# Mutating a minibinder against enterobactin synthase component D

A glutamate on a helix, grouped with other acidic side chains and bordered by aromatic rings, marks this site on enterobactin synthase component D from Myxococcota. The binder is an 82-residue miniprotein. Nothing here is measured in a lab: structures and outcomes alike are computed predictions.

Target sequence: MSLFAELLAPPIVVEEADPRGMPADLSPLRPEEAAMMARAVEKRRREFTAGRVLARKAMRRLGVPEAPIVNGEDRAPRWPAEVVGSITHTKSWCAVALAPRGSVRGVGLDVEGDDDLKRNLWDTICTPADLAWLEAQPPGERGWLGKLVFSAKECAYKAQYLETEQFLGFQAMSVAIDVPGRRWRTTFNEESGGFRPGDTIEGVFRRERGLVCTACVIPAGRVAR

Starting binder: MEDIEEIRPLDEDTIIITVTYDAFSYPMLRKIKDVLEKVFELAEKSPAKKFIVILRDKNDPDEEIYFVVDKEEDRARMIAIR

Backbone model:
Amino acid sequence: MSLFAELLAPPIVVEEADPRGMPADLSPLRPEEAAMMARAVEKRRREFTAGRVLARKAMRRLGVPEAPIVNGEDRAPRWPAEVVGSITHTKSWCAVALAPRGSVRGVGLDVEGDDDLKRNLWDTICTPADLAWLEAQPPGERGWLGKLVFSAKECAYKAQYLETEQFLGFQAMSVAIDVPGRRWRTTFNEESGGFRPGDTIEGVFRRERGLVCTACVIPAGRVAR
Amino acid sequence: MEDIEEIRPLDEDTIIITVTYDAFSYPMLRKIKDVLEKVFELAEKSPAKKFIVILRDKNDPDEEIYFVVDKEEDRARMIAIR
């Protein structure tokens, strides 16, 4: 029962599960984490708890001290100094990827329902190049491929955010997708921290069980072009 | 939508929706998508023709993103940052 584990290689560790099969109470949380959920509804508590439980399982597998994971003011999880990571969830799936800090420059995960991206969002989410590519696809495939464009951008955004802590809008990256190869590449259209226009983030994807899953790794060292 | 700060008419054809959240940063692309999807749902039930959507960073009030949702064109476009 894995969607992300096969998309990533060591030293990256993946923990993933259906949060609906996990306890709804907050007892697995550290006190600092539980405090964050004091006013949250049950659904939010379940998703949050799932992410933190899976993150601590991943820390154990990496042999690093298990730590509370609170969100910063920017809503980003604050990872211990020893690791970098990404958390993603939908109502039906939650995944965490962790790597030793320094072993990768960044890591991103995203999971979405594979329902169609509605056309009224295409101009917001797609650059002109993305839109041209999407319009060229078979009509029956455009909806879920539009979701894949969104997911790849979210995935890359989170991966670069670990280093840059900068917002990038949808137009700041264009996406090239190799559908048969199950690979994607974003290209920066704008500068972000140490990334320059033309720099890329490469990733992989999977469509399975009504979900679209994207993952990417920014290798340690220089960004490939 | 838990983060909606205000919904108010600008005029008979246009509604302004302000969404405040704790940061522009980490989950922002998903937040934008979710907000716009919700605005389109509200638009289907409203006689208004346009919605100006303001995403405001609670922790940096100079950080705002503006979208226009246009019912006739059936699309949303970002029109400004800040």

Each candidate is compared with the baseline, the best design so far. Mutated residues belong to the binder, and the partners they contact belong to the target.

## Tyr26 to Ser, Ile65 to Val

Loop residue Tyr26 pairs backbones with Asp74 and lies against Arg75, Ala76, Pro77, Lys158 and Tyr161. Strand residue Ile65 meets Phe167. Is the predicted effect of these mutations on affinity positive, negative, or null?

Result: Negative. Ser26 retains only Tyr161, Val65 loses Phe167, and neighboring loop contacts fade. Lost nonpolar surface at either position could be responsible.

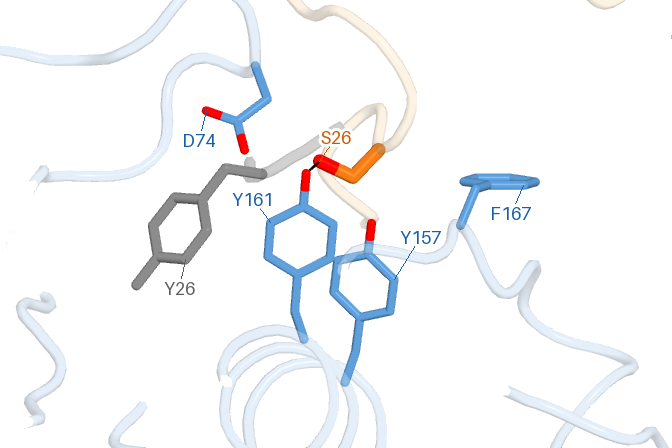
Tyr26 to Ser (old side chain gray, new orange), with target Asp74, Tyr157, Tyr161 and Phe167 in blue. Dashes in these pictures mark polar contacts in a single prediction; the text follows the consensus of the predictions, so the two can differ.

## Tyr26 to Leu, Pro27 to Glu

Tyr26 spans a target loop and helix, while Pro27 rests on Arg75. How does this pair rate as a modification to predicted binding?

Result: Neutral, most likely, so the baseline stays. Leu26 keeps Ala76, Lys158 and Tyr161, and Glu27 grazes Glu154. Leucine may be bulky enough to replace much of the ring's packing.

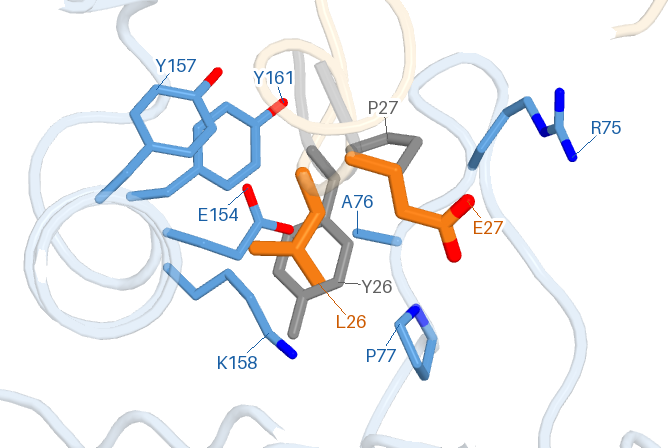
Tyr26 to Leu and Pro27 to Glu, with target Arg75, Ala76, Glu154, Lys158 and Tyr161.

## Glu37 to Lys, Asn59 to Asp

Helix residue Glu37 leans on Leu121, and loop residue Asn59 has no lasting partner. Do these mutations strengthen the binder's hold?

Result: No, predicted binding gets weaker. Lys37 scarcely reaches Leu121. Asp59 forms a salt bridge with target Arg75, which loses its bridge to binder Asp22 and its packing with binder Pro27. The new charge pair may simply displace an existing one.

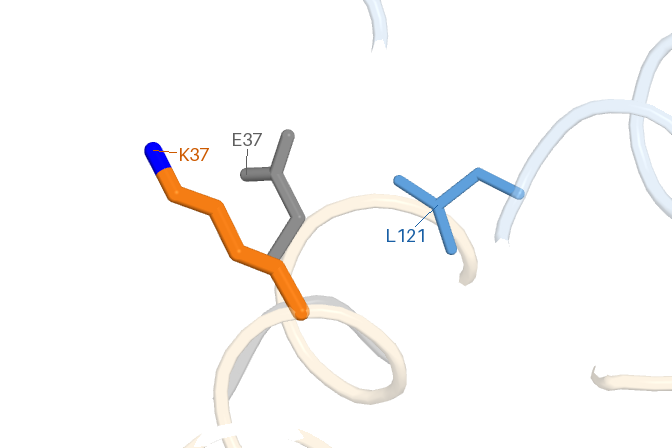
Glu37 to Lys, with target Leu121.

## Phe24 to Tyr, Tyr26 to Glu

Phe24 brushes Tyr157 and Phe167 from the same loop as the extensively packed Tyr26. Might this variant be expected to bind more poorly?

Result: Yes, poorer binding is expected. Neither new residue holds a steady contact, and binder Ala23 and Ser25 lose interactions too. A carboxylate probably substitutes badly for the ring's broad surface, although Tyr24 may contribute.

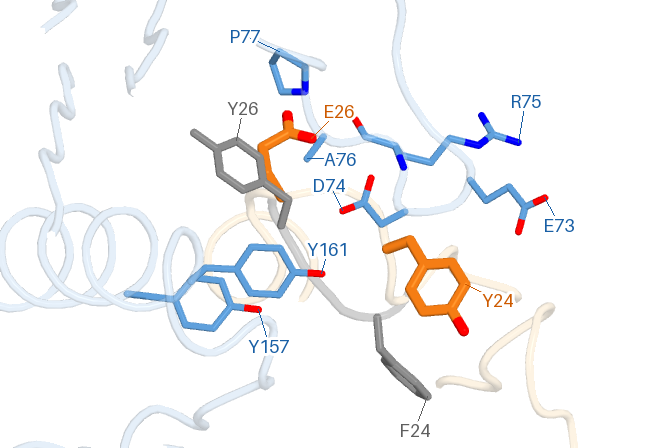
Phe24 to Tyr and Tyr26 to Glu, with target Glu73 through Pro77, Tyr157 and Tyr161.

## Ser25 to Gly, Arg77 to Tyr

Loop residue Ser25 hydrogen bonds with Asp74, Tyr157 and Tyr161. Arg77, on a strand, forms a salt bridge with Asp123. Does the binder bind better with these mutations?

Result: Yes, better in the prediction, and this becomes the baseline. Gly25 keeps only the backbone bond to Tyr157, and Tyr77 skims Thr124. The contacts do not explain the gain; glycine might let the loop adopt a more comfortable shape.

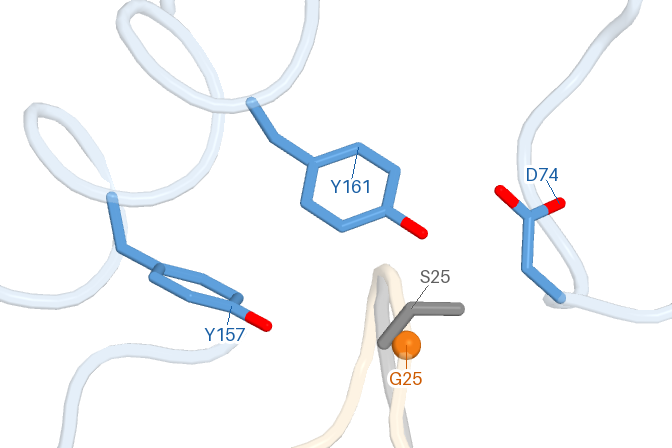
Ser25 to Gly, with target Asp74, Tyr157 and Tyr161.

## Ile32 to Gly, Phe40 to Met

On the binder's helix, Ile32 sits against Phe167 and Phe170, and Phe40 against Asn120 and Leu121. Is the computed effect on affinity positive, negative, or null?

Result: Strongly negative. The binder can no longer be placed reliably. Glycine removes a hydrophobic side chain and tends to destabilize helices, making it a plausible cause, though its effect cannot be separated from that of Met40.

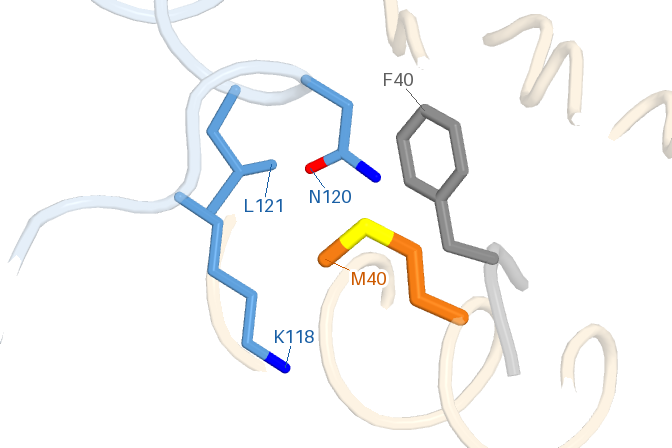
Phe40 to Met, with target Lys118, Asn120 and Leu121.

## Arg30 to Lys

Helix residue Arg30 forms salt bridges with Asp110, Glu112 and Glu154 and touches Phe150. How does lysine rate as a modification to predicted binding?

Result: Harmful, most likely. Lys30 keeps Asp110, Glu112 and Phe150 but loses Glu154. Arginine's broad guanidinium group seems to span this acidic cluster better than lysine's compact amine.

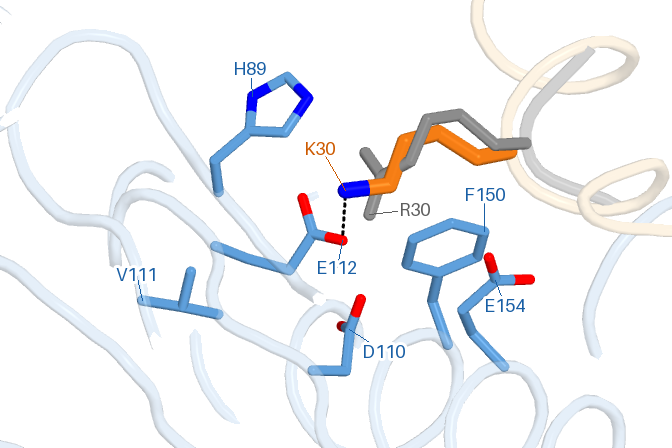
Arg30 to Lys, with target Asp110, Glu112, Phe150 and Glu154.

## Pro27 to Leu

Pro27, just before the helix, contacts Arg75. Does leucine strengthen how the binder holds on?

Result: Yes, it strengthens predicted binding and joins the baseline. Leu27 still meets Arg75, while binder Tyr26 gains Leu162 and binder Lys33 gains Ile125. Removing proline's backbone constraint may help the neighboring residues settle.

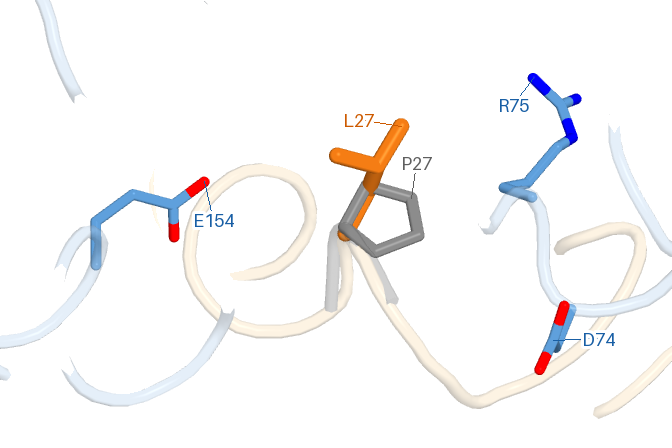
Pro27 to Leu, with target Asp74, Arg75 and Glu154.

## Leu36 to His, Phe67 to Tyr

Helix residue Leu36 presses against Thr124, which strand residue Phe67 only just reaches. Might this variant be expected to bind more poorly?

Result: Yes, far poorer binding is expected, and no dependable bound arrangement emerges. Both mutations add polar groups where hydrophobic packing may be needed, either against the target or within the binder.

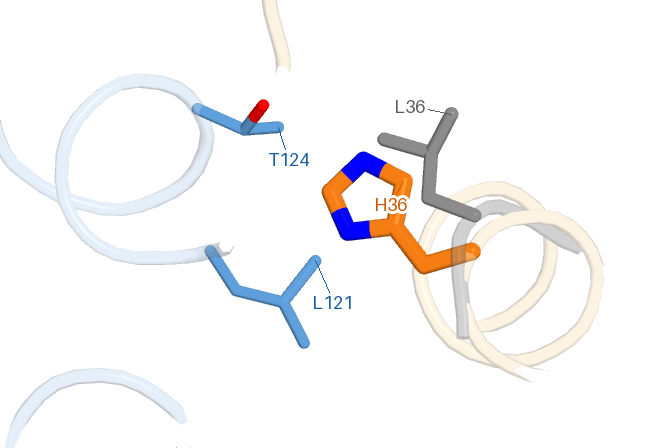
Leu36 to His, with target Leu121 and Thr124.

## Gly25 to Asp, Tyr26 to Phe

The Gly25 backbone bonds to Tyr157, and Tyr26 nestles between the target's Arg75 loop and Tyr161 helix. Does the binder bind better with these mutations?

Result: No, it is predicted to bind far worse. Asp25 finds new partners in Arg52, Asn71 and His89, and the Phe26 backbone pairs with Arg75 instead of Asp74. Binder Phe24 gains packing, but binder Leu27 loses Arg75 and binder Arg30 loses Glu154. The loop appears to shift at the expense of established contacts, and either mutation could drive this.

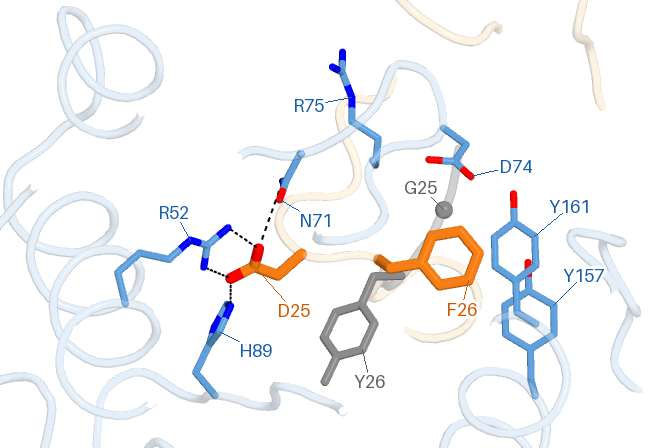
Gly25 to Asp and Tyr26 to Phe, with target Arg52, Asn71, Arg75, His89 and Tyr157.

## Arg30 to Ile, Ile65 to His

Arg30 engages the acidic cluster, and Ile65 lies on Phe167. Is the modelled effect on affinity positive, negative, or null?

Result: Negative. Ile30 touches Phe150 and Glu154 but cannot form salt bridges, and His65 leaves Phe167. Either loss could outweigh the new packing of binder Phe67 against Thr124.

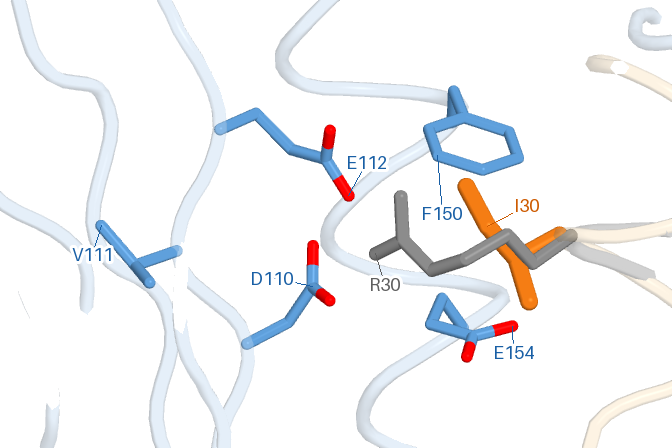
Arg30 to Ile, with target Asp110, Glu112, Phe150 and Glu154.

## Met28 to Ile, Ala76 to Ser

Met28 contacts Phe167 from the start of the helix. Strand residue Ala76 makes backbone hydrogen bonds with Asn120 and Thr124. How does this pair rate as a modification to predicted binding?

Result: Beneficial, most likely, and both enter the baseline. Ile28 reaches Tyr157 as well as Phe167, and the Ser76 hydroxyl adds bonds to Thr124 and the Asn120 backbone. Binder Phe67 and Tyr77 also engage Thr124, though binder Ile32 loses Phe167 and binder Lys33 loses Ile125. The gain could come from better packing, added hydrogen bonding, or both.

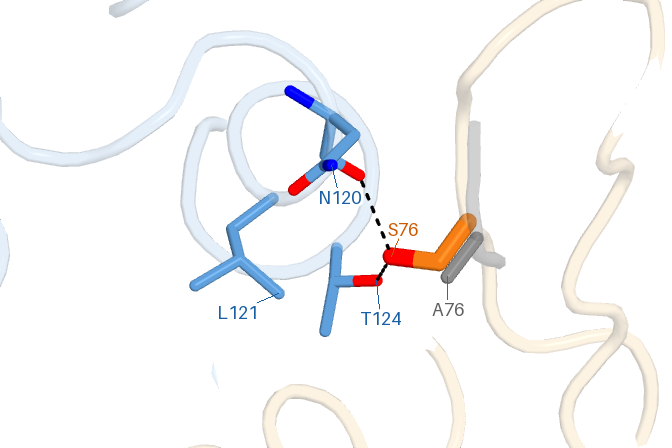
Ala76 to Ser, with target Asn120, Leu121 and Thr124.

## Ala23 to Glu, Asn59 to Lys

In the binder's loops, Ala23 rests on Asp74 and Asn59 grazes Glu73. Do these mutations strengthen the binder's hold?

Result: No, predicted binding stays roughly where it was, and the baseline stands. Lys59 forms a salt bridge with Glu73. Glu23 bonds to the Asp74 backbone but also approaches Glu73, so repulsion may cancel the gains.

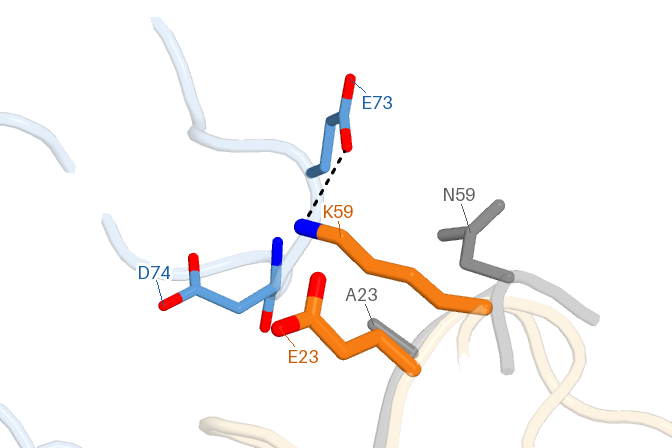
Ala23 to Glu and Asn59 to Lys, with target Glu73 and Asp74.

## Arg30 to Glu

Arg30 pairs with Asp110, Glu112 and Glu154. Might the glutamate variant be expected to bind more poorly?

Result: Yes, much poorer binding is expected. The binder has no trustworthy position on the target, probably because a negative charge now faces clustered carboxylates.

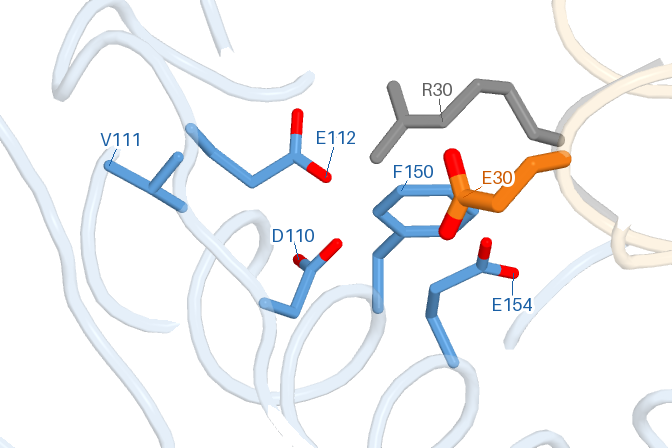
Arg30 to Glu, with target Asp110, Glu112 and Glu154.

## Ile65 to Leu

Ile65 reaches from its strand to Phe167. Does the binder bind better with leucine?

Result: No, about the same in the prediction, so isoleucine stays. Leu65 keeps the Phe167 contact, suggesting that either branching pattern suits the ring.

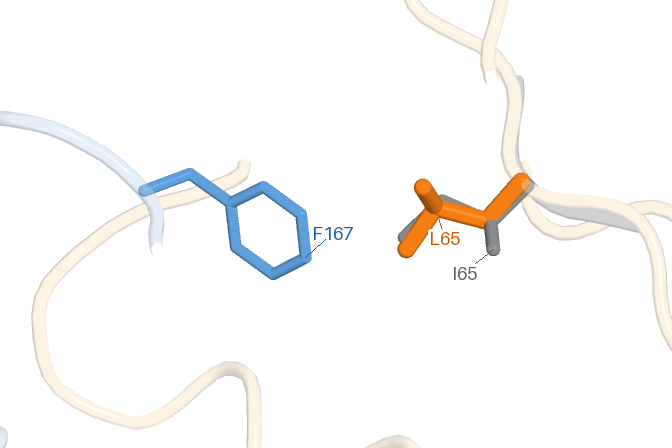
Ile65 to Leu, with target Phe167.

## Met78 to Gln

Strand residue Met78 has no consistent target partner. Is the predicted effect of glutamine on affinity positive, negative, or null?

Result: Null, and the mutation is not kept. Gln78 merely brushes Gln171, as might be expected of a peripheral position.

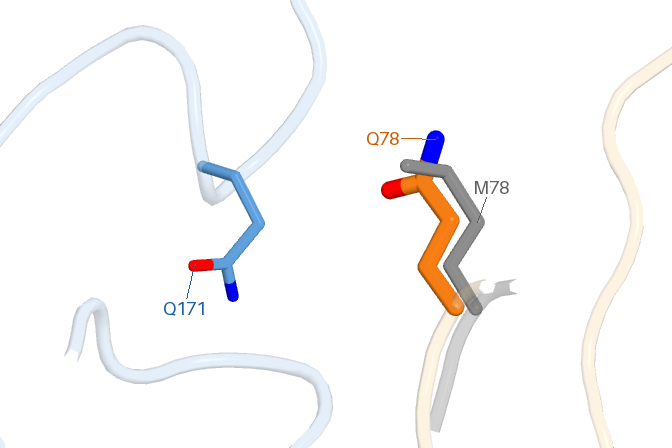
Met78 to Gln, with target Gln171.

## What this target wants from a binder

The best design combines Ser25 to Gly, Pro27 to Leu, Met28 to Ile, Ala76 to Ser and Arg77 to Tyr. It is predicted to bind far better than the start, with a confidently modelled interface.

Final binder: MEDIEEIRPLDEDTIIITVTYDAFGYLILRKIKDVLEKVFELAEKSPAKKFIVILRDKNDPDEEIYFVVDKEEDRSYMIAIR

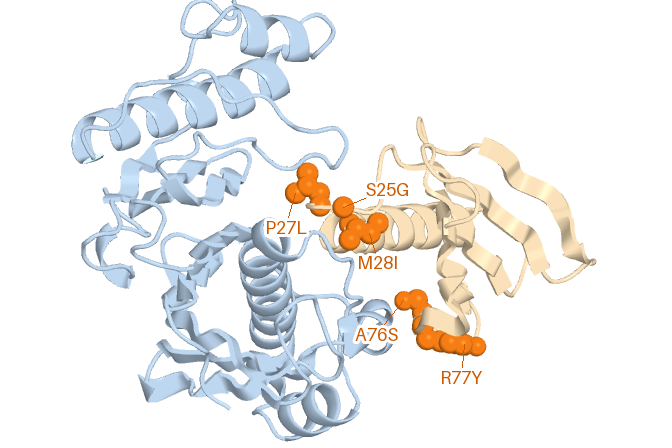
The final complex, with the target pale blue, the binder pale orange and the mutated side chains as orange spheres.

The predictions most clearly favor arginine at binder position 30, facing target Asp110, Glu112 and Glu154. In the preceding loop they favor leucine at 27 and a bulky, uncharged residue at 26, with tyrosine retained and leucine apparently tolerated.

They also favor hydrophobic side chains at binder positions 28, 32 and 65, around target Phe167 and Phe170, and at 36 and 40, along the target's Asn120 to Thr124 helix. Serine at binder position 76 adds hydrogen bonds to that helix, and glycine appears to suit 25. These preferences rest mostly on paired mutations, so individual credit is uncertain.

The predictions argue against replacing binder Arg30, especially with an acid, and more tentatively against serine or glutamate at 26, aspartate at 25, glycine within the helix, and polar groups in the hydrophobic contacts. Extra salt bridges around the rim bring no predicted gain in the combinations tried.